Scientist: The target is ribose-phosphate pyrophosphokinase from Alphaproteobacteria.

Target sequence: MFDPIEVRELLIGAARAGNALTYSQMLRLLGYRFTRPKMRALCKVLDSIDQDGRVAGEPDLAVLVVRQSDGLPGQGWFVARSHLAETMKGTWPLDWEGADAKAYVKLHQEQAFEYWRER

Starting minibinder sequence: SEDEAEAEYQRLMRQARAVQRKIRAVQRQIARNGGAVRAALERQLERLRKQLAALVAKKRKYPQFGYLAADDQ

Co-folded model of the target and the binder:
């Protein structure tokens, strides 16, 4: 398992800079090349970081980690938010690759950028 | 095993994608219809939303596969 403190600090740095990072960039910054076991370990930590952030009243950070191919988070970020989105009826995208998904991702990335810009 | 868990996650991915396609089709039909036909389509949409929610709940057990794409690219 990755060090969640180090992963969180990388994500906060990206948020302050107003940038997303790819999964490969995250692994490289943590000292690893891309492998499936490392990708699985990274995704577990991203999920735990966002769970803790919600308890603390912080915006999601895993939304800043995106696929190289399409610039969108993997399914896991959408899946994790499905429970929360039930209380926000009509805002959670039913298609995780379309224009609604892209707008939803951008909204949450911008919330993270705004939050961390002054912190 | 992680291979078995990944295969299960990918199976759930394919099933969720199929439900999402049906949801989009039903939403288009709702936009074109009124009255009793629209009411029946709205009930179908609600059943599909519940099916999607159940599949997504199962996928929440596997955060390690969160990097995967919706259509398994």

Colleague: All structures and binding changes here are computed predictions, not laboratory measurements.

Scientist: If we make F65Q/A69S/D71Y in the binder, do we lose affinity?

Colleague: Yes, predicted affinity falls sharply. In the starting binder's loop, Phe65 rests against target Arg40, while Ala69 and Asp71 form backbone hydrogen bonds to target Gln75 and Glu97. The variant has no reliable placement, and no single mutation can be blamed.

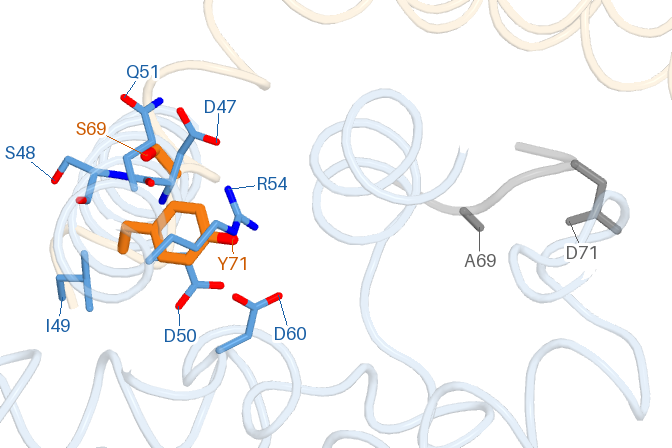
D71Y and A69S overlaid on the earlier pose near target Asp47 and Gln51, with old side chains gray, new ones orange and target residues blue. Dashes in these pictures mark polar contacts in a single prediction; the text counts only contacts that most of the models share.

Scientist: What's the binding outcome of Q64E?

Colleague: A large predicted reduction, with no convincing bound structure. Binder loop residue Gln64 lies against target Arg40 and Lys44. An acid would seem to suit those positive neighbours, so the contacts don't explain the loss.

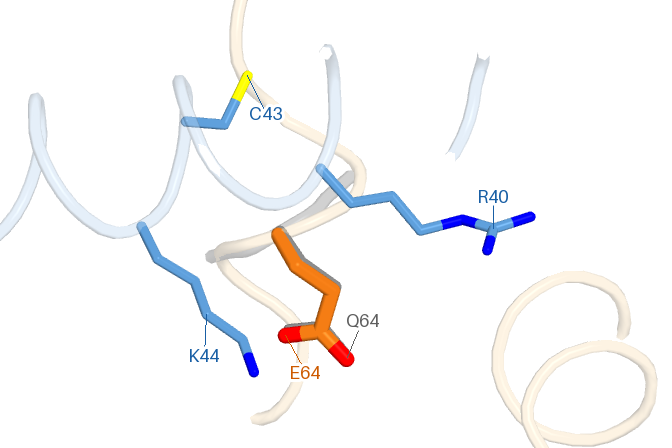
Q64E overlaid on the earlier pose, with target Arg40, Cys43 and Lys44.

Scientist: Is the E2L variant expected to keep, gain or lose binding?

Colleague: It is likely to lose a great deal. Glu2, in the binder's first helix, only grazes target Arg40, yet leucine leaves the docking uncertain. A longer-range charge attraction may be lost.

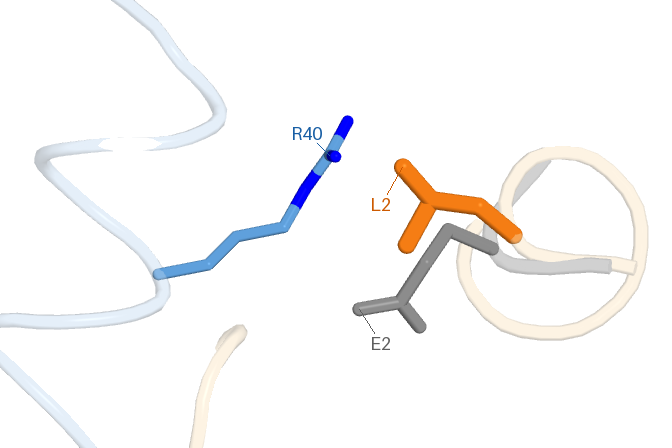
E2L overlaid on the earlier pose, with target Arg40.

Scientist: What does Q27Y do to affinity?

Colleague: It lowers predicted affinity steeply, and the binder finds no clear position. Its first-helix Gln27 has only marginal contact with target Leu94, too little to explain this.

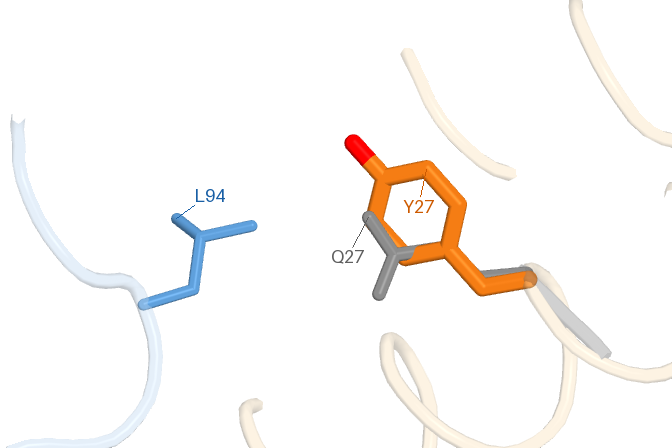
Q27Y overlaid on the earlier pose, with target Leu94.

Scientist: If we make E6R/G66K/A69E, do we lose affinity?

Colleague: Yes, computed affinity drops heavily, leaving no dependable pose. Binder Glu6 forms salt bridges with target Arg36 and Arg40, which arginine could repel. Binder Gly66 pairs backbones with target Gln75 and Gly76, where lysine may not fit, and binder Ala69 also bonds to that glutamine. The effects can't be separated.

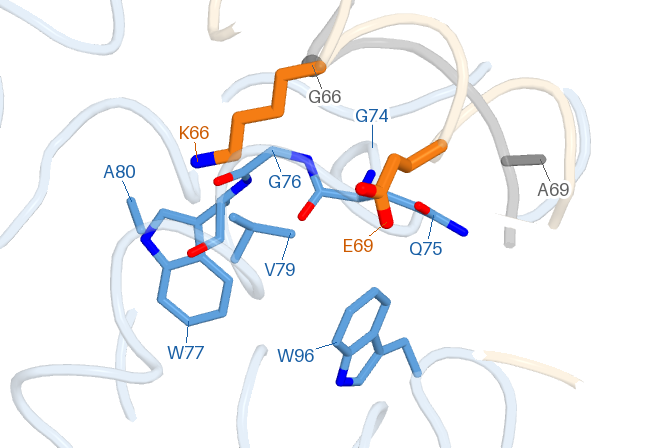
G66K and A69E overlaid on the earlier pose, with target Gln75, Gly76 and Trp96.

Scientist: What's the outcome of Q10R/Y67W?

Colleague: A predicted improvement, making this the best design so far. Binder Tyr67 sits against target Tyr23, Met39 and Cys43; tryptophan keeps these and adds target Arg40, so its broader ring may fill that largely nonpolar patch better. Binder Ala70 also gains contact with target Trp96.

In the binder's first helix, Gln10 has no consistent partner, whereas Arg10 approaches the similarly charged target Arg36, and binder Glu6 loses its bridge to target Arg40. Tryptophan seems the likelier contributor, but neither mutation is isolated. Both carry forward.

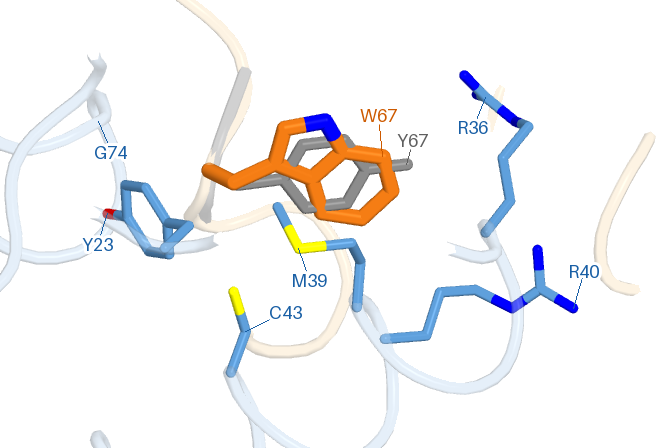
Y67W with target Tyr23, Met39, Arg40 and Cys43.

Scientist: Should L52Q/R60Q/A70T keep, gain or lose binding?

Colleague: A severe loss is likely, with the complex poorly defined. In the binder's second helix, Leu52 meets target Trp92 and Arg60 meets target Val79; binder Ala70 touches target Trp96 and forms a backbone hydrogen bond to Glu97. More polar residues at 52 and 70 may suit these tryptophans poorly, though any of the three could be responsible.

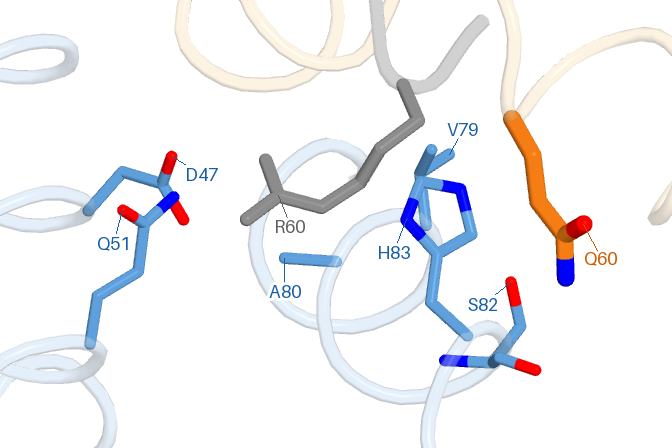
R60Q with target Val79, Ala80, Ser82 and His83.

Scientist: What does L68T do to affinity?

Colleague: It greatly lowers modelled affinity, and no trustworthy pose emerges. Binder Leu68 pairs its backbone with that of target Gln75. Threonine branches close to the backbone and might disturb the loop shape this bond needs.

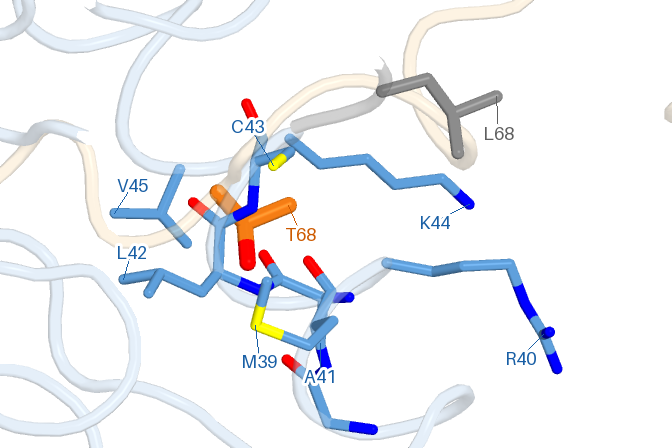
L68T overlaid on the earlier pose, with target Met39, Arg40 and Cys43.

Scientist: If we make Q27R, do we lose affinity?

Colleague: Yes, predicted affinity plunges and placement becomes uncertain. Like tyrosine, arginine is larger than the binder's Gln27, but the faint contact with target Leu94 again offers little explanation.

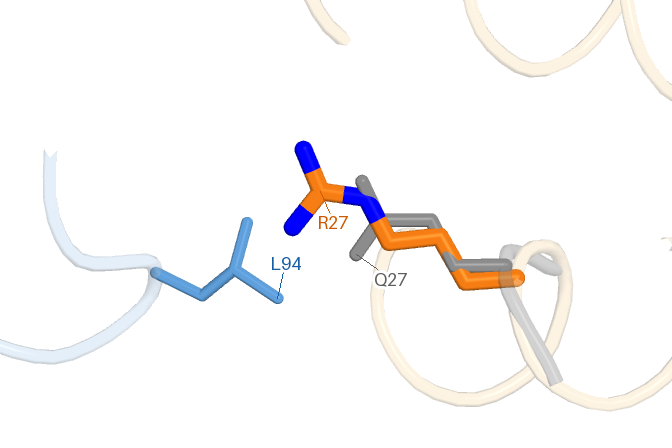
Q27R overlaid on the earlier pose, with target Leu94.

Scientist: What's the binding outcome of D72N?

Colleague: A large computed reduction, without a settled pose. Asp72, near the binder's end, has no regular target partner. Its charge may matter, but the contacts don't show how.

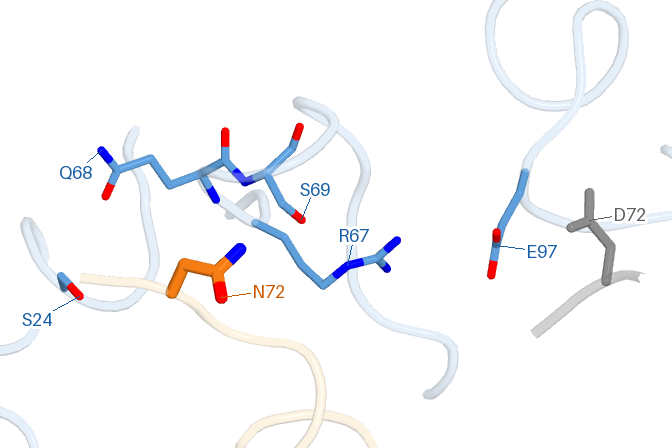
D72N overlaid on the earlier pose, with target Arg67, Ser69 and Glu97.

Scientist: Is L68F/D71N expected to keep, gain or lose binding?

Colleague: It is likely to lose heavily, with no clear docking. Binder Leu68 and Asp71 make backbone hydrogen bonds to target Gln75 and Glu97. Asparagine should ease repulsion from that glutamate, but any benefit may be outweighed by phenylalanine's bulk or an altered loop shape.

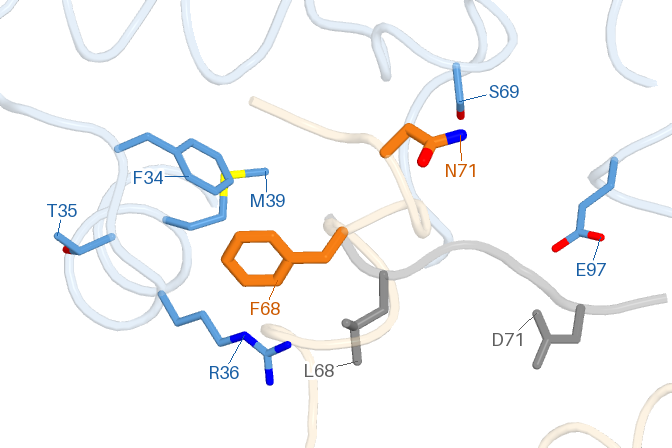
L68F and D71N with target Arg36, Met39 and Glu97.

Scientist: What does V56A do to affinity?

Colleague: It raises predicted affinity, and this becomes the best design so far. In the binder's second helix, Val56 touches target Val79, while alanine touches target Trp92 as well. Binder Arg49 and Leu52 also gain contact with target Leu94, suggesting that a smaller side chain lets the helix settle closer.

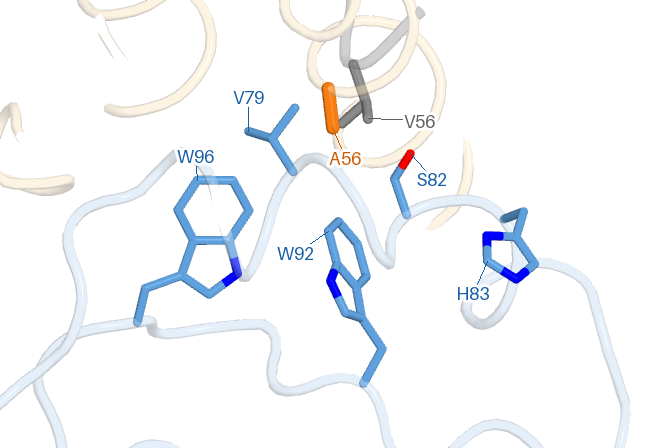
V56A with target Val79, Trp92 and Trp96.

Scientist: If we make Y9N/Q64D, do we lose affinity?

Colleague: Yes, expected affinity falls a long way, and the pose is unreliable. The binder loses the first-helix Tyr9 ring that lies against target Gln75, and again has an acid replacing Gln64 beside target Arg40 and Lys44. This echoes Q64E, though Y9N may contribute.

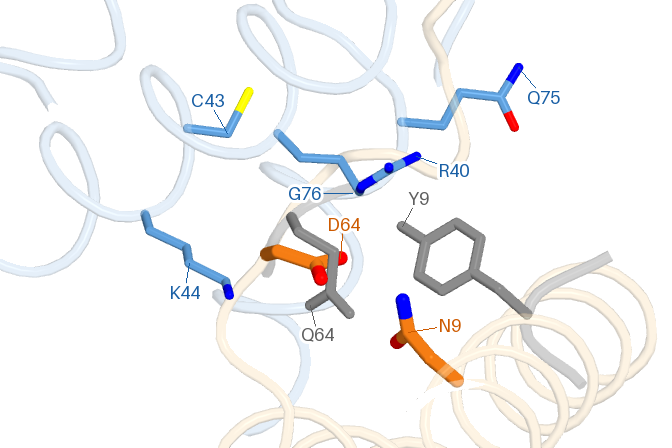
Q64D and Y9N with target Arg40, Lys44 and Gln75.

Scientist: What's the outcome of K59D?

Colleague: A steep predicted reduction, with no well-defined complex. Lys59, in the binder's second helix, hydrogen-bonds to target Gln75 and lies along Val79. Short, negative aspartate probably does neither job.

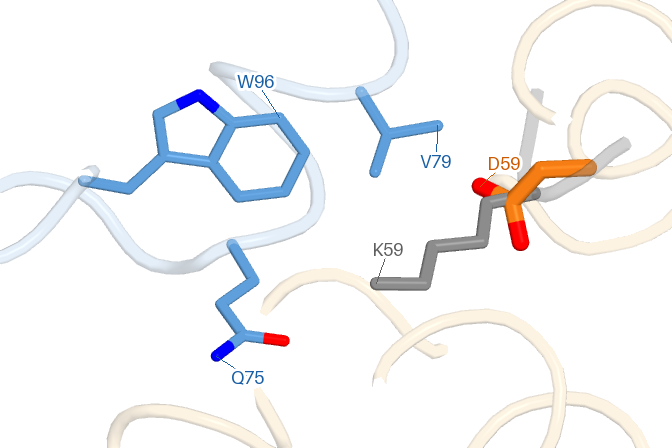
K59D with target Gln75, Val79 and Trp96.

Scientist: Should E6L/M13S/A53L keep, gain or lose binding?

Colleague: It is likely to gain, and all three mutations join the best design so far. In the binder's second helix, Ala53 only skims target Ser82, Ala85 and Trp92, whereas leucine nestles against Ser82, Glu86 and Trp92, plausibly filling spare room. In the first helix, M13S trades packing against target Gln75 for a hydrogen bond, and E6L gives up the salt bridge to target Arg36. The credit belongs to the combination.

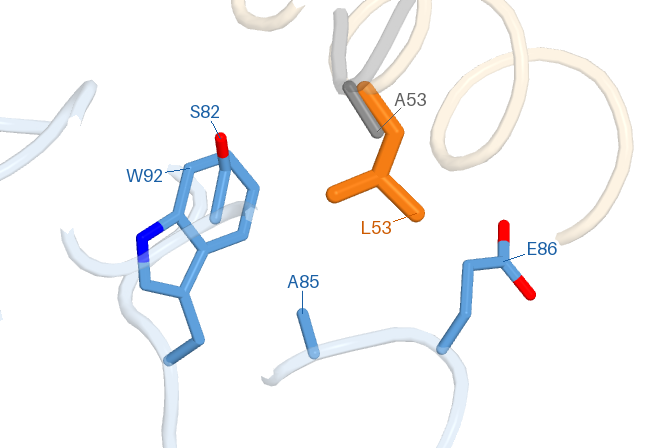
A53L with target Ser82, Ala85, Glu86 and Trp92.

Scientist: What does A56L/W67F/A69T do to affinity?

Colleague: It lowers predicted affinity. Binder Phe67 keeps tryptophan's packing partners but loses a backbone hydrogen bond to target Arg67, while binder Thr69 retains alanine's contacts. Binder Leu56 adds target Ser82 and Trp96, and binder Pro63 adds target Lys44. However, the binder's Arg49 and Leu52 leave target Leu94, and its Ser13 loses the bond to target Gln75. Bulk at 56 may prop the helix away, though that mutation isn't isolated.

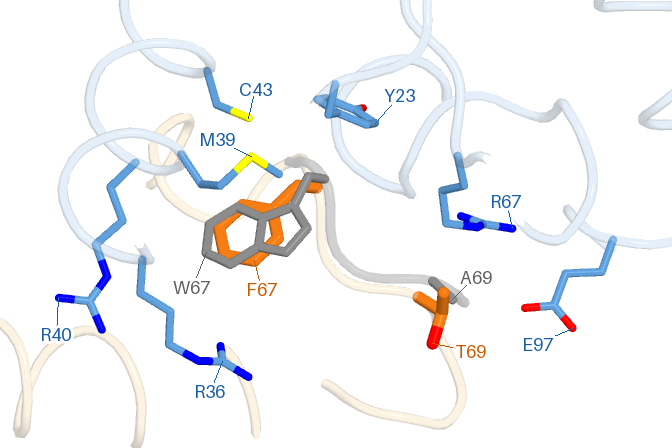
W67F and A69T with target Tyr23, Met39, Arg67 and Glu97.

Scientist: If we make F65V, do we lose affinity?

Colleague: Yes, modelled affinity falls sharply. Valine loses phenylalanine's contact with target Arg40, and the binder shifts. Its Arg49 gains a salt bridge to target Glu86, and its Asp72 reaches target Gly74 and Gln75. But binder Ser13, Ala56 and Pro63 lose target Gln75, Trp92 and Asp47, respectively. The ring probably helps anchor the loop.

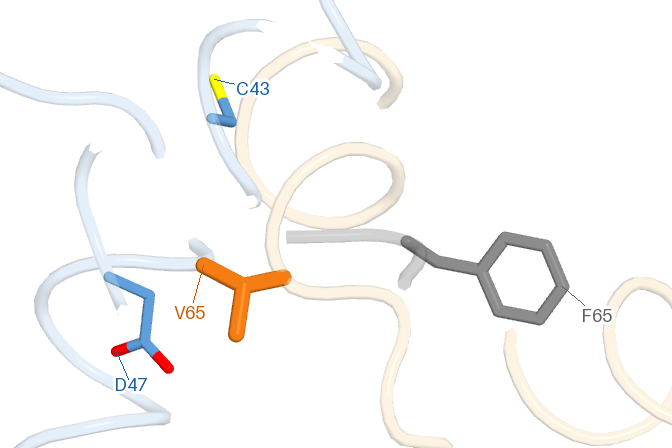
F65V with the old binder overlaid on the new pose, near target Cys43 and Asp47.

Scientist: What's the binding outcome of A16V?

Colleague: No meaningful predicted shift. Ala16, in the binder's first helix, has no lasting target contact. Valine reaches target Trp96, and binder Glu2 gains a salt bridge to target Arg40, without evident benefit. The best design so far keeps alanine.

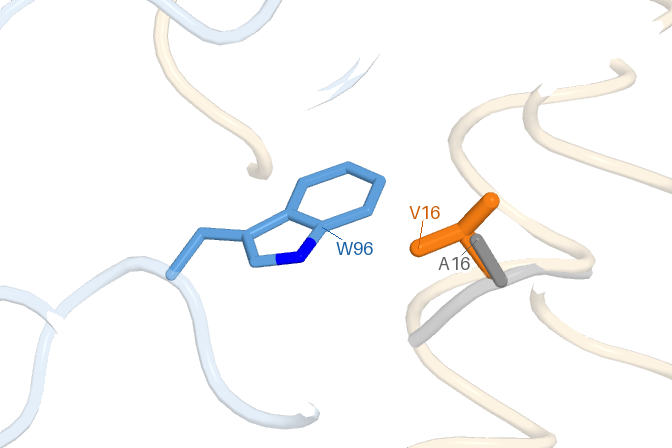
A16V with target Trp96.

Scientist: Is S13M/A56V/W67Y expected to keep, gain or lose binding?

Colleague: A large loss is likely from restoring these starting residues. Binder Met13 replaces the hydrogen bond to target Gln75 with packing, although binder Tyr9 gains a bond there. Binder Tyr67 loses target Arg40 and Arg67. Binder Val56 adds target Ser82 and Trp96, but binder Leu52 loses target Trp92 and Trp96, and binder Leu53 loses target Ser82. Again, bulk at 56 may cost its neighbours their contacts, though the mutations act together.

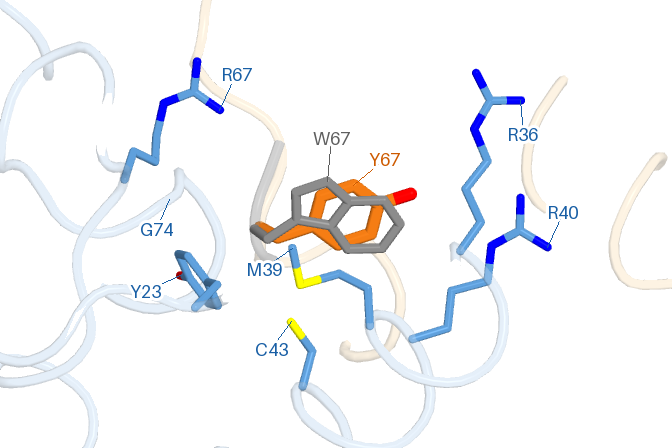
W67Y with target Tyr23, Met39, Arg40 and Arg67.

Scientist: Which design ranks best overall?

Colleague: The one carrying E6L/Q10R/M13S/A53L/V56A/Y67W. It is predicted to bind far better than the start, with a confidently modelled interface.

Its sequence is: SEDEALAEYRRLSRQARAVQRKIRAVQRQIARNGGAVRAALERQLERLRKQLLALAAKKRKYPQFGWLAADDQ

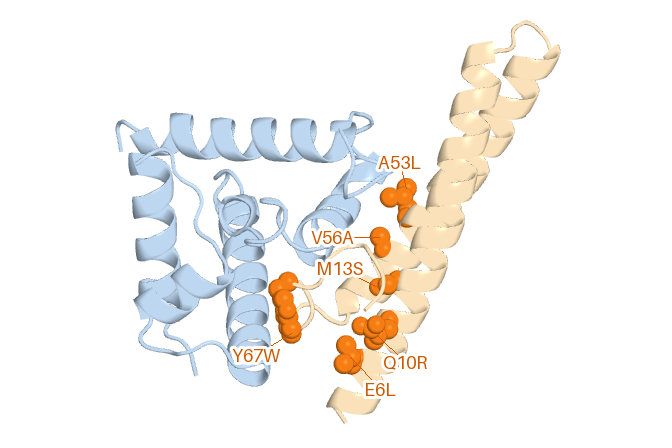
The whole final complex, with the target pale blue, the binder pale orange and side chains that differ from the start as orange spheres.

Scientist: What does this target want from a binder?

Colleague: The predictions favor a binder loop whose Gly66, Leu68 and Ala69 make backbone hydrogen bonds around target Gln75. Beside these they favor large aromatics: binder Phe65 against target Arg40, and binder Trp67 against target Tyr23, Met39, Arg40 and Cys43.

On the binder's second helix, they favor a small residue at 56, facing target Val79 and Trp92, with leucines at 52 and 53 around that tryptophan. Binder Lys59 and Ser13 supply further hydrogen bonds to target Gln75. Support for the binder's Ser13, Leu52, Leu53, Gly66, Trp67 and Ala69 comes only from combined mutations.

In the binder, the predictions disfavor acids at 59 and 64, valine at 65, threonine at 68 and extra bulk at 56. They also argue for keeping its Glu2, Gln27 and Asp72, which are sensitive to mutation despite little direct contact with the target.